# Side-chain changes in a minibinder against TgtA5 cluster protein 2

Target, TgtA5 cluster protein 2 from Enterobacteriaceae: MNKTKGCLIANFATVPDIDPKQTPDDAAYAWSNIVDDARSNQAVPALSLYSGNHWSTAKEILNSTRNLELWIISAGMGFLNCRDRVPSYEATFHQVPFRHDLWWKAITKSLGKHNRCATISQLMQSSPNDEYLIAASPVYIAAVQNDILKGIESLTHPLTQLTIVTSGAYAGPLEEYLIKSSSVMTPTY

Starting binder, 65 residues: MAEITPEQRRLFRFLLEIVRRADDDDDDDDAARLAFIPPDDGEPSYRELVREFFREQGVEVEDSQ

Co-folded model of the target and the binder:
């Protein structure tokens, strides 16, 4: 069950064909207008958009753990709480023609006003004593690493509060916060 | 030494599965997660519990930091 799209209807919004000659800000703004139109017609909680064993496990964990919140790093919709309402979408950072960190900055700026929290750094600023567990591919960690680094400035004890789980392929400024694994268990990256 | 609860084990297994699936075929829907867990009390940090869980699963975890 590596990839499960469920029964998504053909009328959900997708990231538009992005003209690589646009700036990331202009592209994200154009996309946000499409999202705003789609949201007013067919918006659902973000968690309900996904299906498959992986997401069924996430839903189970949320239902069984009282103090847990699930947030989503979305290339198409920005930073989402699992209950934020979004249109159907299908997007990945692999299809974005800009540096991923520039795109993350642009898309969270354009879409953040509709979400419970616009950026990871804003979440950490609003809850500076909470613990944060981030699990994502190295591509997603790299895309958001500057957002996380800014948020760390707000945390009272970041080295105990922030834990990042990713494959051994990640190399960058967040290494102090990783659970570093040996090459024996590292995925093939 | 604090014991990992069944709920924590499910969460930590979920995190481990995210890492193992991250290289599959660009299905980023499965690879992008951020968990936010408010502190409970004076319990050990989730960082140390996750490290212990990964060791139980045969993941070699470095002691740096």
């Amino acid at each position: 069950m590596n990839k499960t799209k469920g029964c998504l209807i053909a009328n959900f919004a997708t990231v538009p064909d992005i003209d690589p000659k646009q700036t990331p800000d202009d592209a994200a703004y154009a996309w946000s207008n499409i999202v705003d139109d789609a949201r007013s017609n067919q918006a659902v909680p973000a968690l309900s958009l996904y299906s498959g064993n992986h997401w069924s496990t996430a839903k189970e964990i949320l239902n069984s753990t009282r103090n847990l919140e699930l947030w989503i790093i979305s290339a198409g919709m920005g930073f989402l709480n699992c209950r934020d309402r979004v249109p159907s979408y299908e997007a990945t950072f692999h299809q974005v023609p800009f540096r991923h960190d520039l795109w993350w900055k642009a898309i969270t700026k354009s879409l953040g006003k509709h979400n419970r929290c616009a950026t990871i750094s804003q979440l950490m600023q609003s809850s500076p004593n909470d613990e944060y567990l981030i699990a994502a591919s190295p591509v997603y960690i790299a895309a958001v690493q500057n957002d996380i680094l800014k948020g760390i400035e707000s945390l009272t004890h970041p080295l105990t509060q922030l834990t990042i789980v990713t494959s051994g392929a990640y190399a960058g400024p967040l290494e102090e916060y990783l659970i570093k694994s040996s090459s024996v268990m590292t995925p093939t990256y | 030494m604090a014991e990992i609860t069944p709920e924590q084990r499910r969460l930590f297994r979920f995190l481990l599965e995210i890492v193992r699936r991250a290289d599959d075929d660009d299905d980023d829907d499965d690879a992008a997660r951020l968990a936010f867990i408010p502190p409970d009390d004076g319990e050990p940090s989730y960082r140390e519990l996750v490290r212990e869980f990964f060791r139980e699963q045969g993941v070699e975890v470095e002691d740096s930091q």

The binder's strand runs between two target strands, pairing with Glu69 and Trp71 on one side and Glu131, Leu133 and Ala135 on the other. Its first helix lies across the target's His54, Ile61 and Val165, and its second covers the target's Ile179. All structures and outcomes here are computed, and none is measured. Each design mutates the working design, the best so far, and is compared with it.

## Design 1

Glutamate in place of Asp23, with isoleucine in place of Ala35, is predicted to be advantageous. In the first helix, the longer Glu23 reaches target Ser167 and hydrogen-bonds to target Ser183, whereas aspartate had no lasting partner. On the strand, Ile35 keeps the backbone bond to target Leu133 and adds nonpolar contact with target Leu68. Either mutation could be responsible, and both enter the working design.

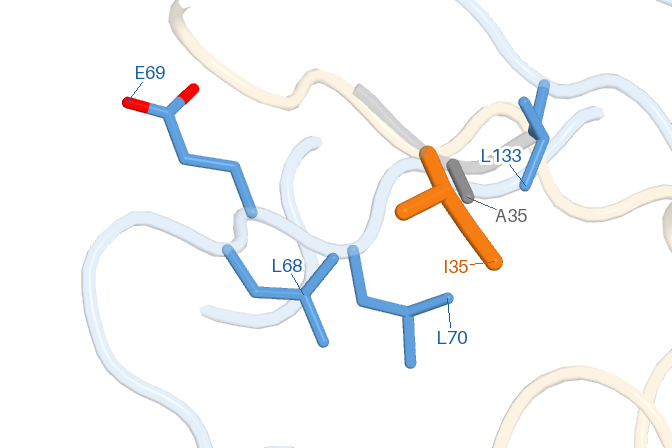
Isoleucine (orange) in place of Ala35 (gray), with target Leu68, Glu69, Leu70 and Leu133 (blue). These views use one predicted model apiece and draw its polar contacts as dashes; only those that persist from model to model count as bonds in the text.

## Design 2

With lysine in place of Phe14 and alanine in place of Val50, predicted affinity decreases. Phe14 lay against target His54, Thr57, Ala58 and Ile61, and Val50 against target Ile179. The variant cannot be placed reliably, so its contacts are unknown, but loss of hydrophobic surface from both helices is a plausible cause.

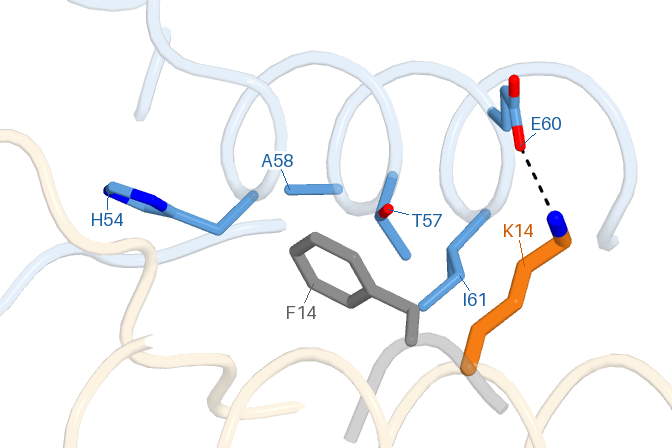
Lysine in place of Phe14, with target His54, Thr57, Ala58, Glu60 and Ile61.

## Design 3

Arginine in place of Leu15 and methionine in place of Ile35 are together predicted to be severely damaging. Leu15, in the first helix, touched target Ala135, and Ile35 touched target Leu68. The new binding position is uncertain. A charge may be unwelcome on this nonpolar surface, and flexible methionine may support the strand less well than branched isoleucine.

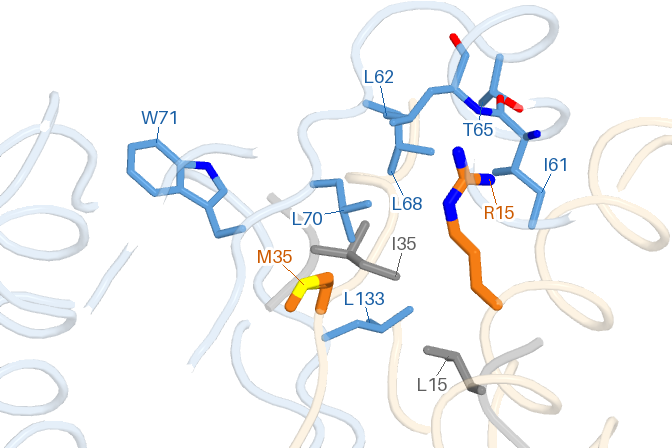
Methionine in place of Ile35 and arginine in place of Leu15, laid onto the earlier pose, with target residues including Leu68, Leu70 and Leu133.

## Design 4

Tyrosine in place of Phe36, with lysine in place of Arg51, is predicted to be tolerated. Tyr36 retains the ring's contacts and adds hydrogen bonds to target Ser127 and Asp130, while Lys51 meets target Ile179 as arginine did. Binder Ile35 loses target Leu68. The new bonds bring no net gain, and neither mutation is kept.

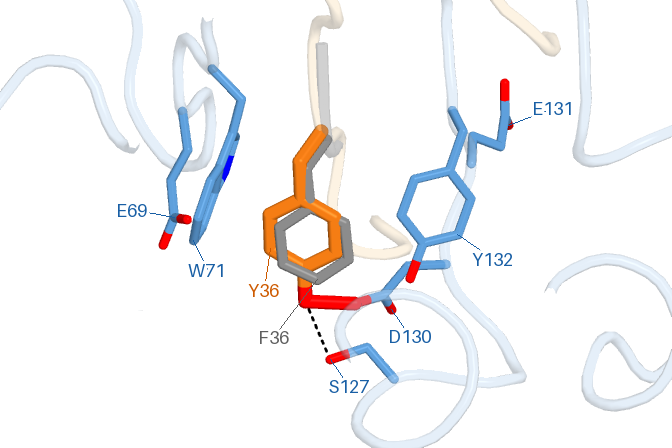
Tyrosine in place of Phe36, with target residues including Glu69, Ser127, Asp130 and Tyr132.

## Design 5

Arginine in place of Phe36 produces a large increase in predicted affinity. Phenylalanine sat uncharged between the target's acidic Glu69 and Asp130. Arginine forms salt bridges with both, hydrogen-bonds to target Ser127 and lies along target Leu123 and Tyr132, with the backbone pairing intact. Charge complementarity probably explains the gain, and Arg36 joins the working design.

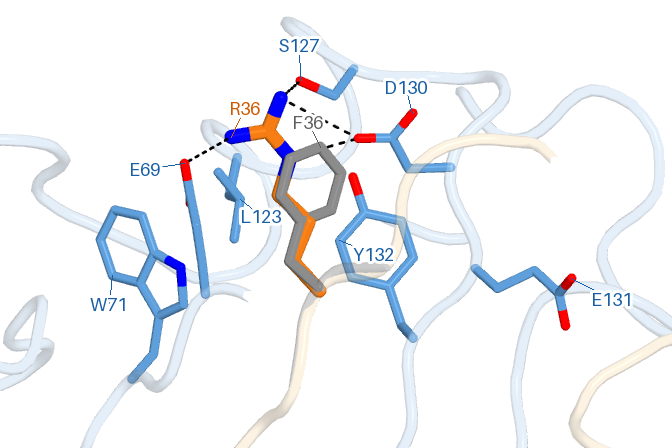
Arginine in place of Phe36, with target residues including Glu69, Leu123, Ser127, Asp130 and Tyr132.

## Design 6

Lysine in place of Glu60 leaves predicted affinity about the same. This loop position only grazed the target. Lys60 gains a backbone bond to target Ser182 and contact with target Met185, which apparently add little. Glu60 stays.

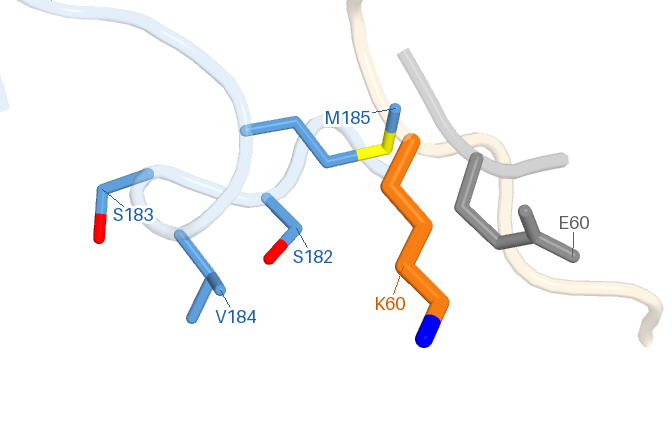
Lysine in place of Glu60, with target Ser182 through Met185.

## Design 7

Predicted affinity decreases with leucine in place of Arg36. Leucine preserves the backbone bond and still touches target Glu69, Asp130 and Tyr132, but the salt bridges and the hydrogen bond to target Ser127 disappear. Filling this acidic pocket seems to matter less than matching its charge.

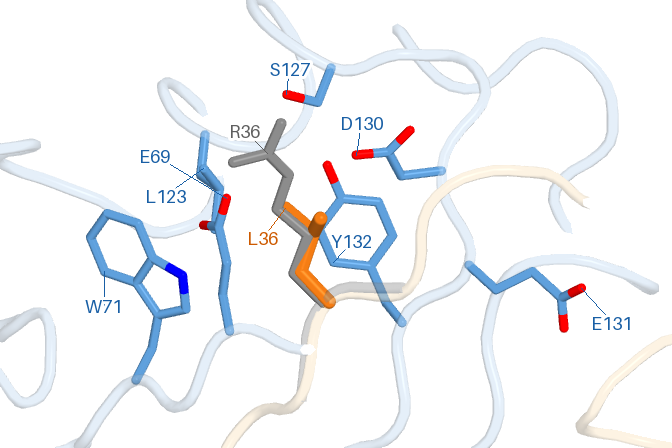
Leucine in place of Arg36, with target residues including Glu69, Ser127 and Asp130.

## Design 8

Glutamate in place of Ile37 is predicted to be highly damaging. Isoleucine, at the end of the strand, rested against target Leu68 and Leu133. Glutamate keeps only the backbone bond to target Glu131. The likely cost is lost hydrophobic contact, perhaps compounded by repulsion from that acidic residue.

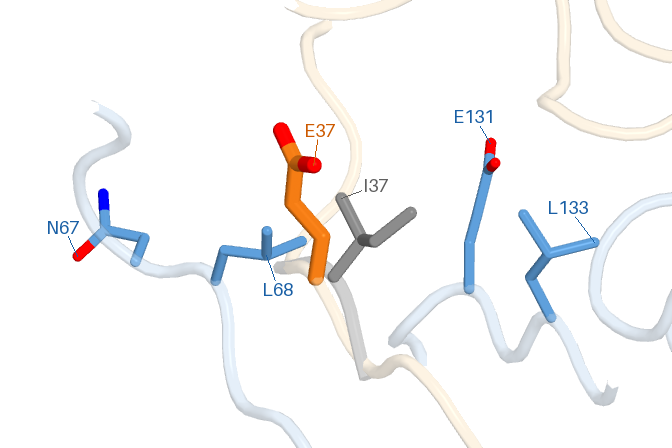
Glutamate in place of Ile37, with target Asn67, Leu68, Glu131 and Leu133.

## Design 9

Aspartate in place of Glu60 is predicted to be tolerated. Both acids merely brush the target around Lys180, consistent with a peripheral position that is indifferent to length or charge. The working design is unchanged.

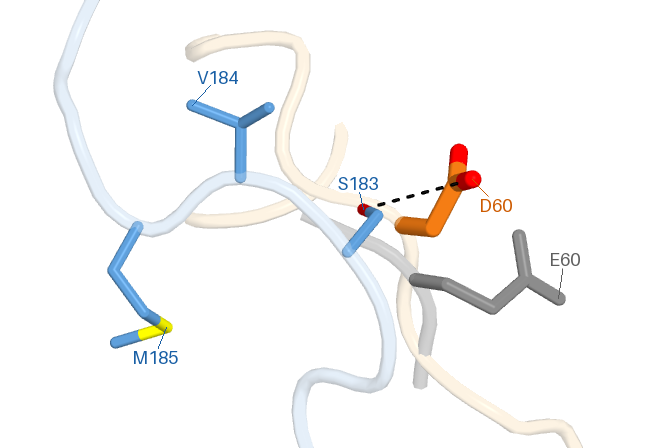
Aspartate in place of Glu60, with target Ser183, Val184 and Met185.

## Design 10

With lysine in place of Arg10 and tryptophan in place of Glu62, predicted affinity holds steady. Lys10 keeps the first helix's contact with target Ile61 and adds a salt bridge to target Glu60. Trp62 leans on target Lys180, where glutamate had no regular contact. These additions may be too exposed to matter, and neither is retained.

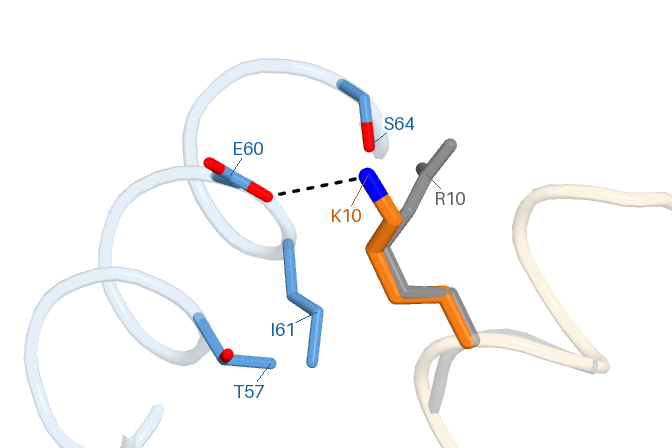
Lysine in place of Arg10, with target Thr57, Glu60, Ile61 and Ser64.

## Design 11

Lysine in place of Phe12, with alanine in place of Asp27, causes a steep decrease in predicted affinity. The original residues only skimmed target Leu133 and Thr92, respectively, and their replacements make no persistent contact, so direct interactions do not explain the result. Binder Arg10, Leu15 and Val19 also lose contacts, suggesting that Phe12 or Asp27 helps position the first helix.

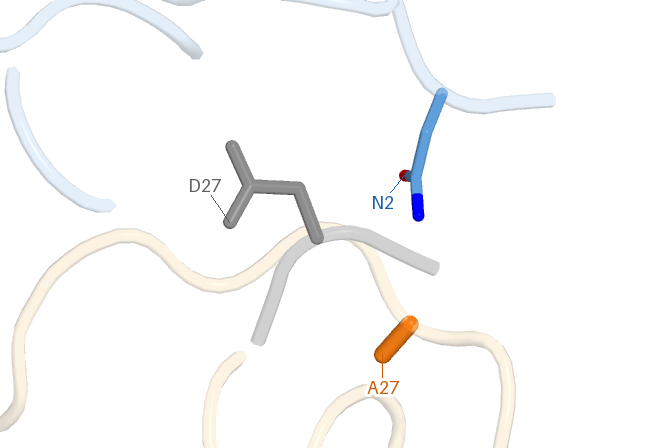
Alanine in place of Asp27, with the old binder laid onto the new pose and target Asn2 drawn.

## Design 12

Lysine in place of Leu34 and proline in place of Ser45 are predicted to be strongly damaging as a pair. Leu34 points from the strand into a hydrophobic pocket of target Trp71, Phe79, Ile120, Tyr132 and Ile134. Lysine occupies it too, but loses side-chain contact with Trp71 and probably buries an unpaired charge. Loop position 45 is marginal to the interface before and after, although proline could alter the binder's backbone.

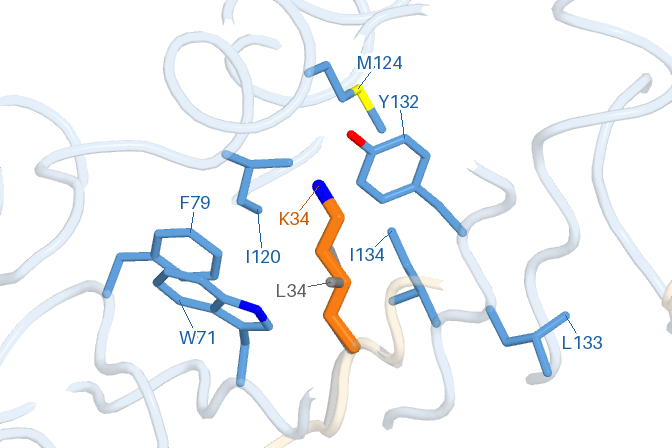
Lysine in place of Leu34, with target residues including Trp71, Phe79, Ile120, Tyr132 and Ile134.

## Design 13

Predicted affinity decreases with aspartate in place of Glu7 and glutamine in place of Leu15. Position 7 stays at the fringe, near target Ser64 and Thr65. Gln15 touches target Leu133 and Ala135 just as leucine did, so the contacts alone give no explanation. A polar amide may suit this nonpolar patch poorly, as proposed for arginine.

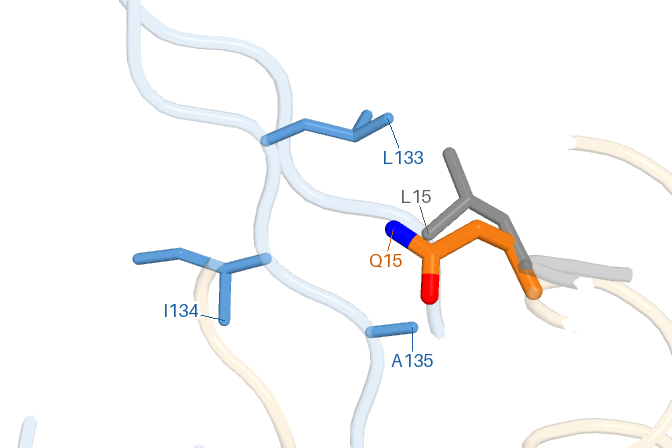
Glutamine in place of Leu15, with target Leu133, Ile134 and Ala135.

## Design 14

Glutamine in place of Leu11, with threonine in place of Val50, is predicted to be very damaging. Gln11 trades contact with target Ile61 for target Leu68 and a hydrogen bond to target Thr65. Thr50 keeps target Ile179 but loses target Leu133. Each helix becomes more polar where it faces hydrophobic residues, which probably outweighs the new bond.

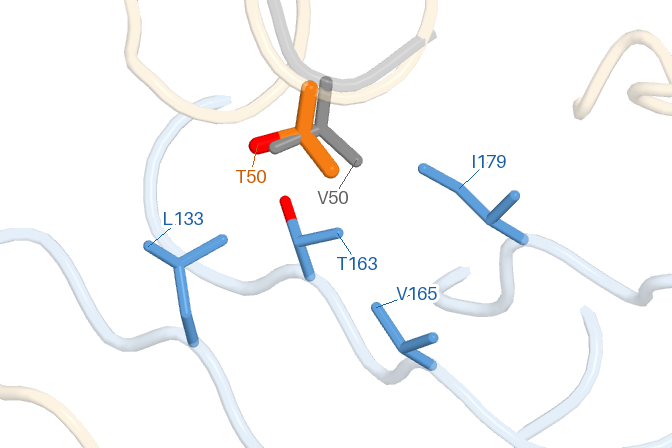
Threonine in place of Val50, with target Leu133, Thr163, Val165 and Ile179.

## Design 15

Aspartate in place of Ile37 sharply decreases predicted affinity. The position loses target Leu68 and Leu133 and even its backbone bond to target Glu131, while binder Arg36 loses its backbone bond to target Glu69. Aspartate is charged and a poor strand former, and it appears to disrupt the pairing.

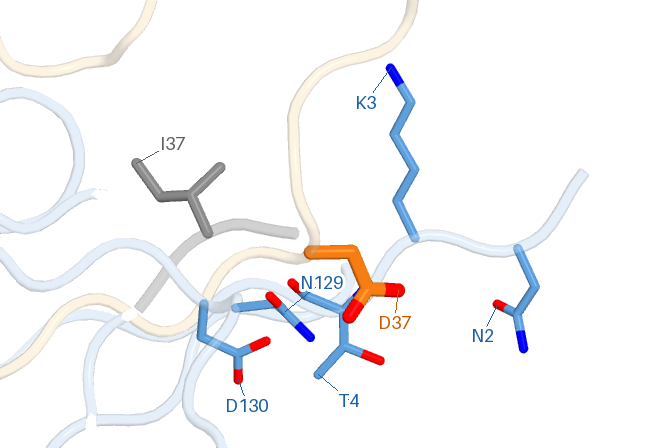
Aspartate in place of Ile37, with the old binder laid onto the new pose and target Asn2, Lys3, Thr4, Asn129 and Asp130 drawn.

## Design 16

With isoleucine in place of Arg33 and valine in place of Ile37, predicted affinity increases. Ile33 keeps target Leu70 and the backbone bond to target Ala135, and adds side-chain contact with the latter. It gives up target Trp55, which binder Phe14, Ile18 and Ala31 now touch. Val37 retains target Leu68 and its backbone bond, exchanging side-chain contact with target Leu133 for Glu131. Branched hydrophobic residues suit a strand, and removing arginine may let the first helix settle closer. The two effects cannot be separated, and both mutations enter the working design.

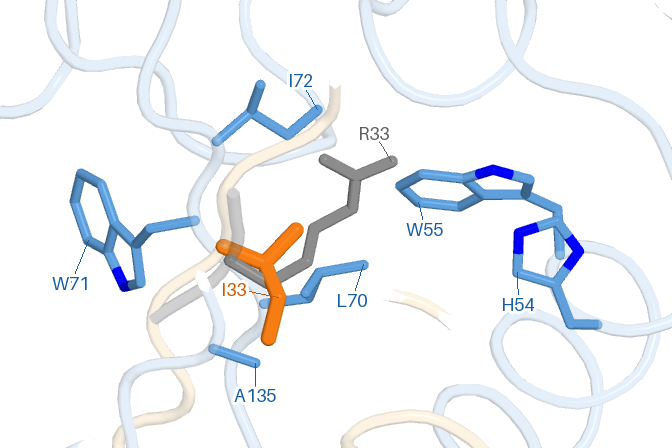
Isoleucine in place of Arg33, with target residues including His54, Trp55, Leu70 and Ala135.

## Design 17

Histidine in place of Arg10, with tryptophan in place of Arg36, is predicted to be severely damaging. His10 still touches target Thr57 and Ile61 but lacks the salt bridge arginine now makes with target Glu60. Trp36 leaves the acidic pocket, and its backbone pairs with target Glu131 instead of Glu69. Lost charge pairing and a displaced strand are likely contributors.

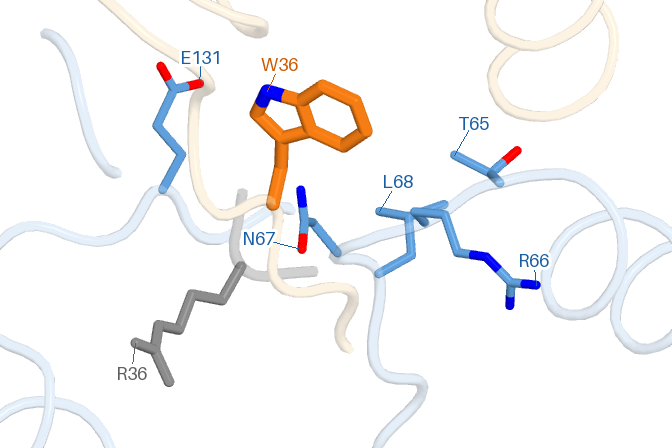
Tryptophan in place of Arg36, with the old binder laid onto the new pose and target Thr65 through Leu68 and Glu131 drawn.

## The final design

Design 16 is the best overall, with a confidently modelled interface and a large increase in predicted affinity over the start. It carries the mutations to Glu23, Ile33, Ile35, Arg36 and Val37.

Final binder: MAEITPEQRRLFRFLLEIVRRAEDDDDDDDAAILIRVPPDDGEPSYRELVREFFREQGVEVEDSQ

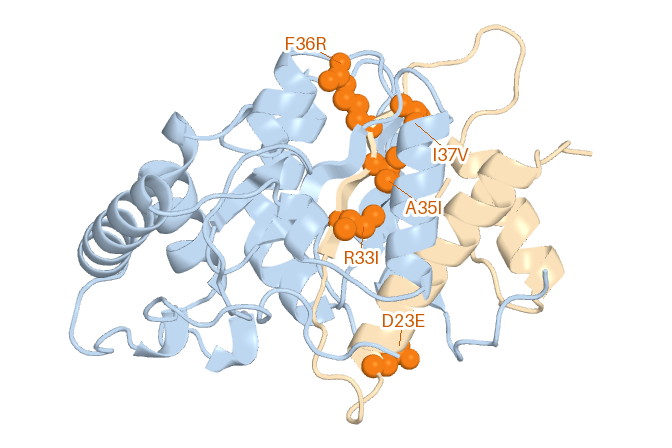
The final complex, with the target pale blue, the binder pale orange and side chains that differ from the start as orange spheres.

## What the predictions favor

The predictions favor a binder strand paired along both edges, with branched hydrophobic residues at 33, 35 and 37 facing target Leu68, Leu70 and Ala135, and leucine at 34 in the pocket beside target Trp71. The clearest single gain is arginine at 36, between target Glu69 and Asp130. The clearest liability is an acid at 37.

On the binder's helices, the predictions favor keeping Leu11, Phe14, Leu15 and Val50 hydrophobic, although each was mutated only alongside another residue. The same caveat applies to Leu34, to the benefit of Glu23, Ile33, Ile35 and Val37, and to preserving Phe12 and Asp27. Binder positions 51, 60 and 62 accept the changes tried, but extra peripheral contacts bring no predicted gain.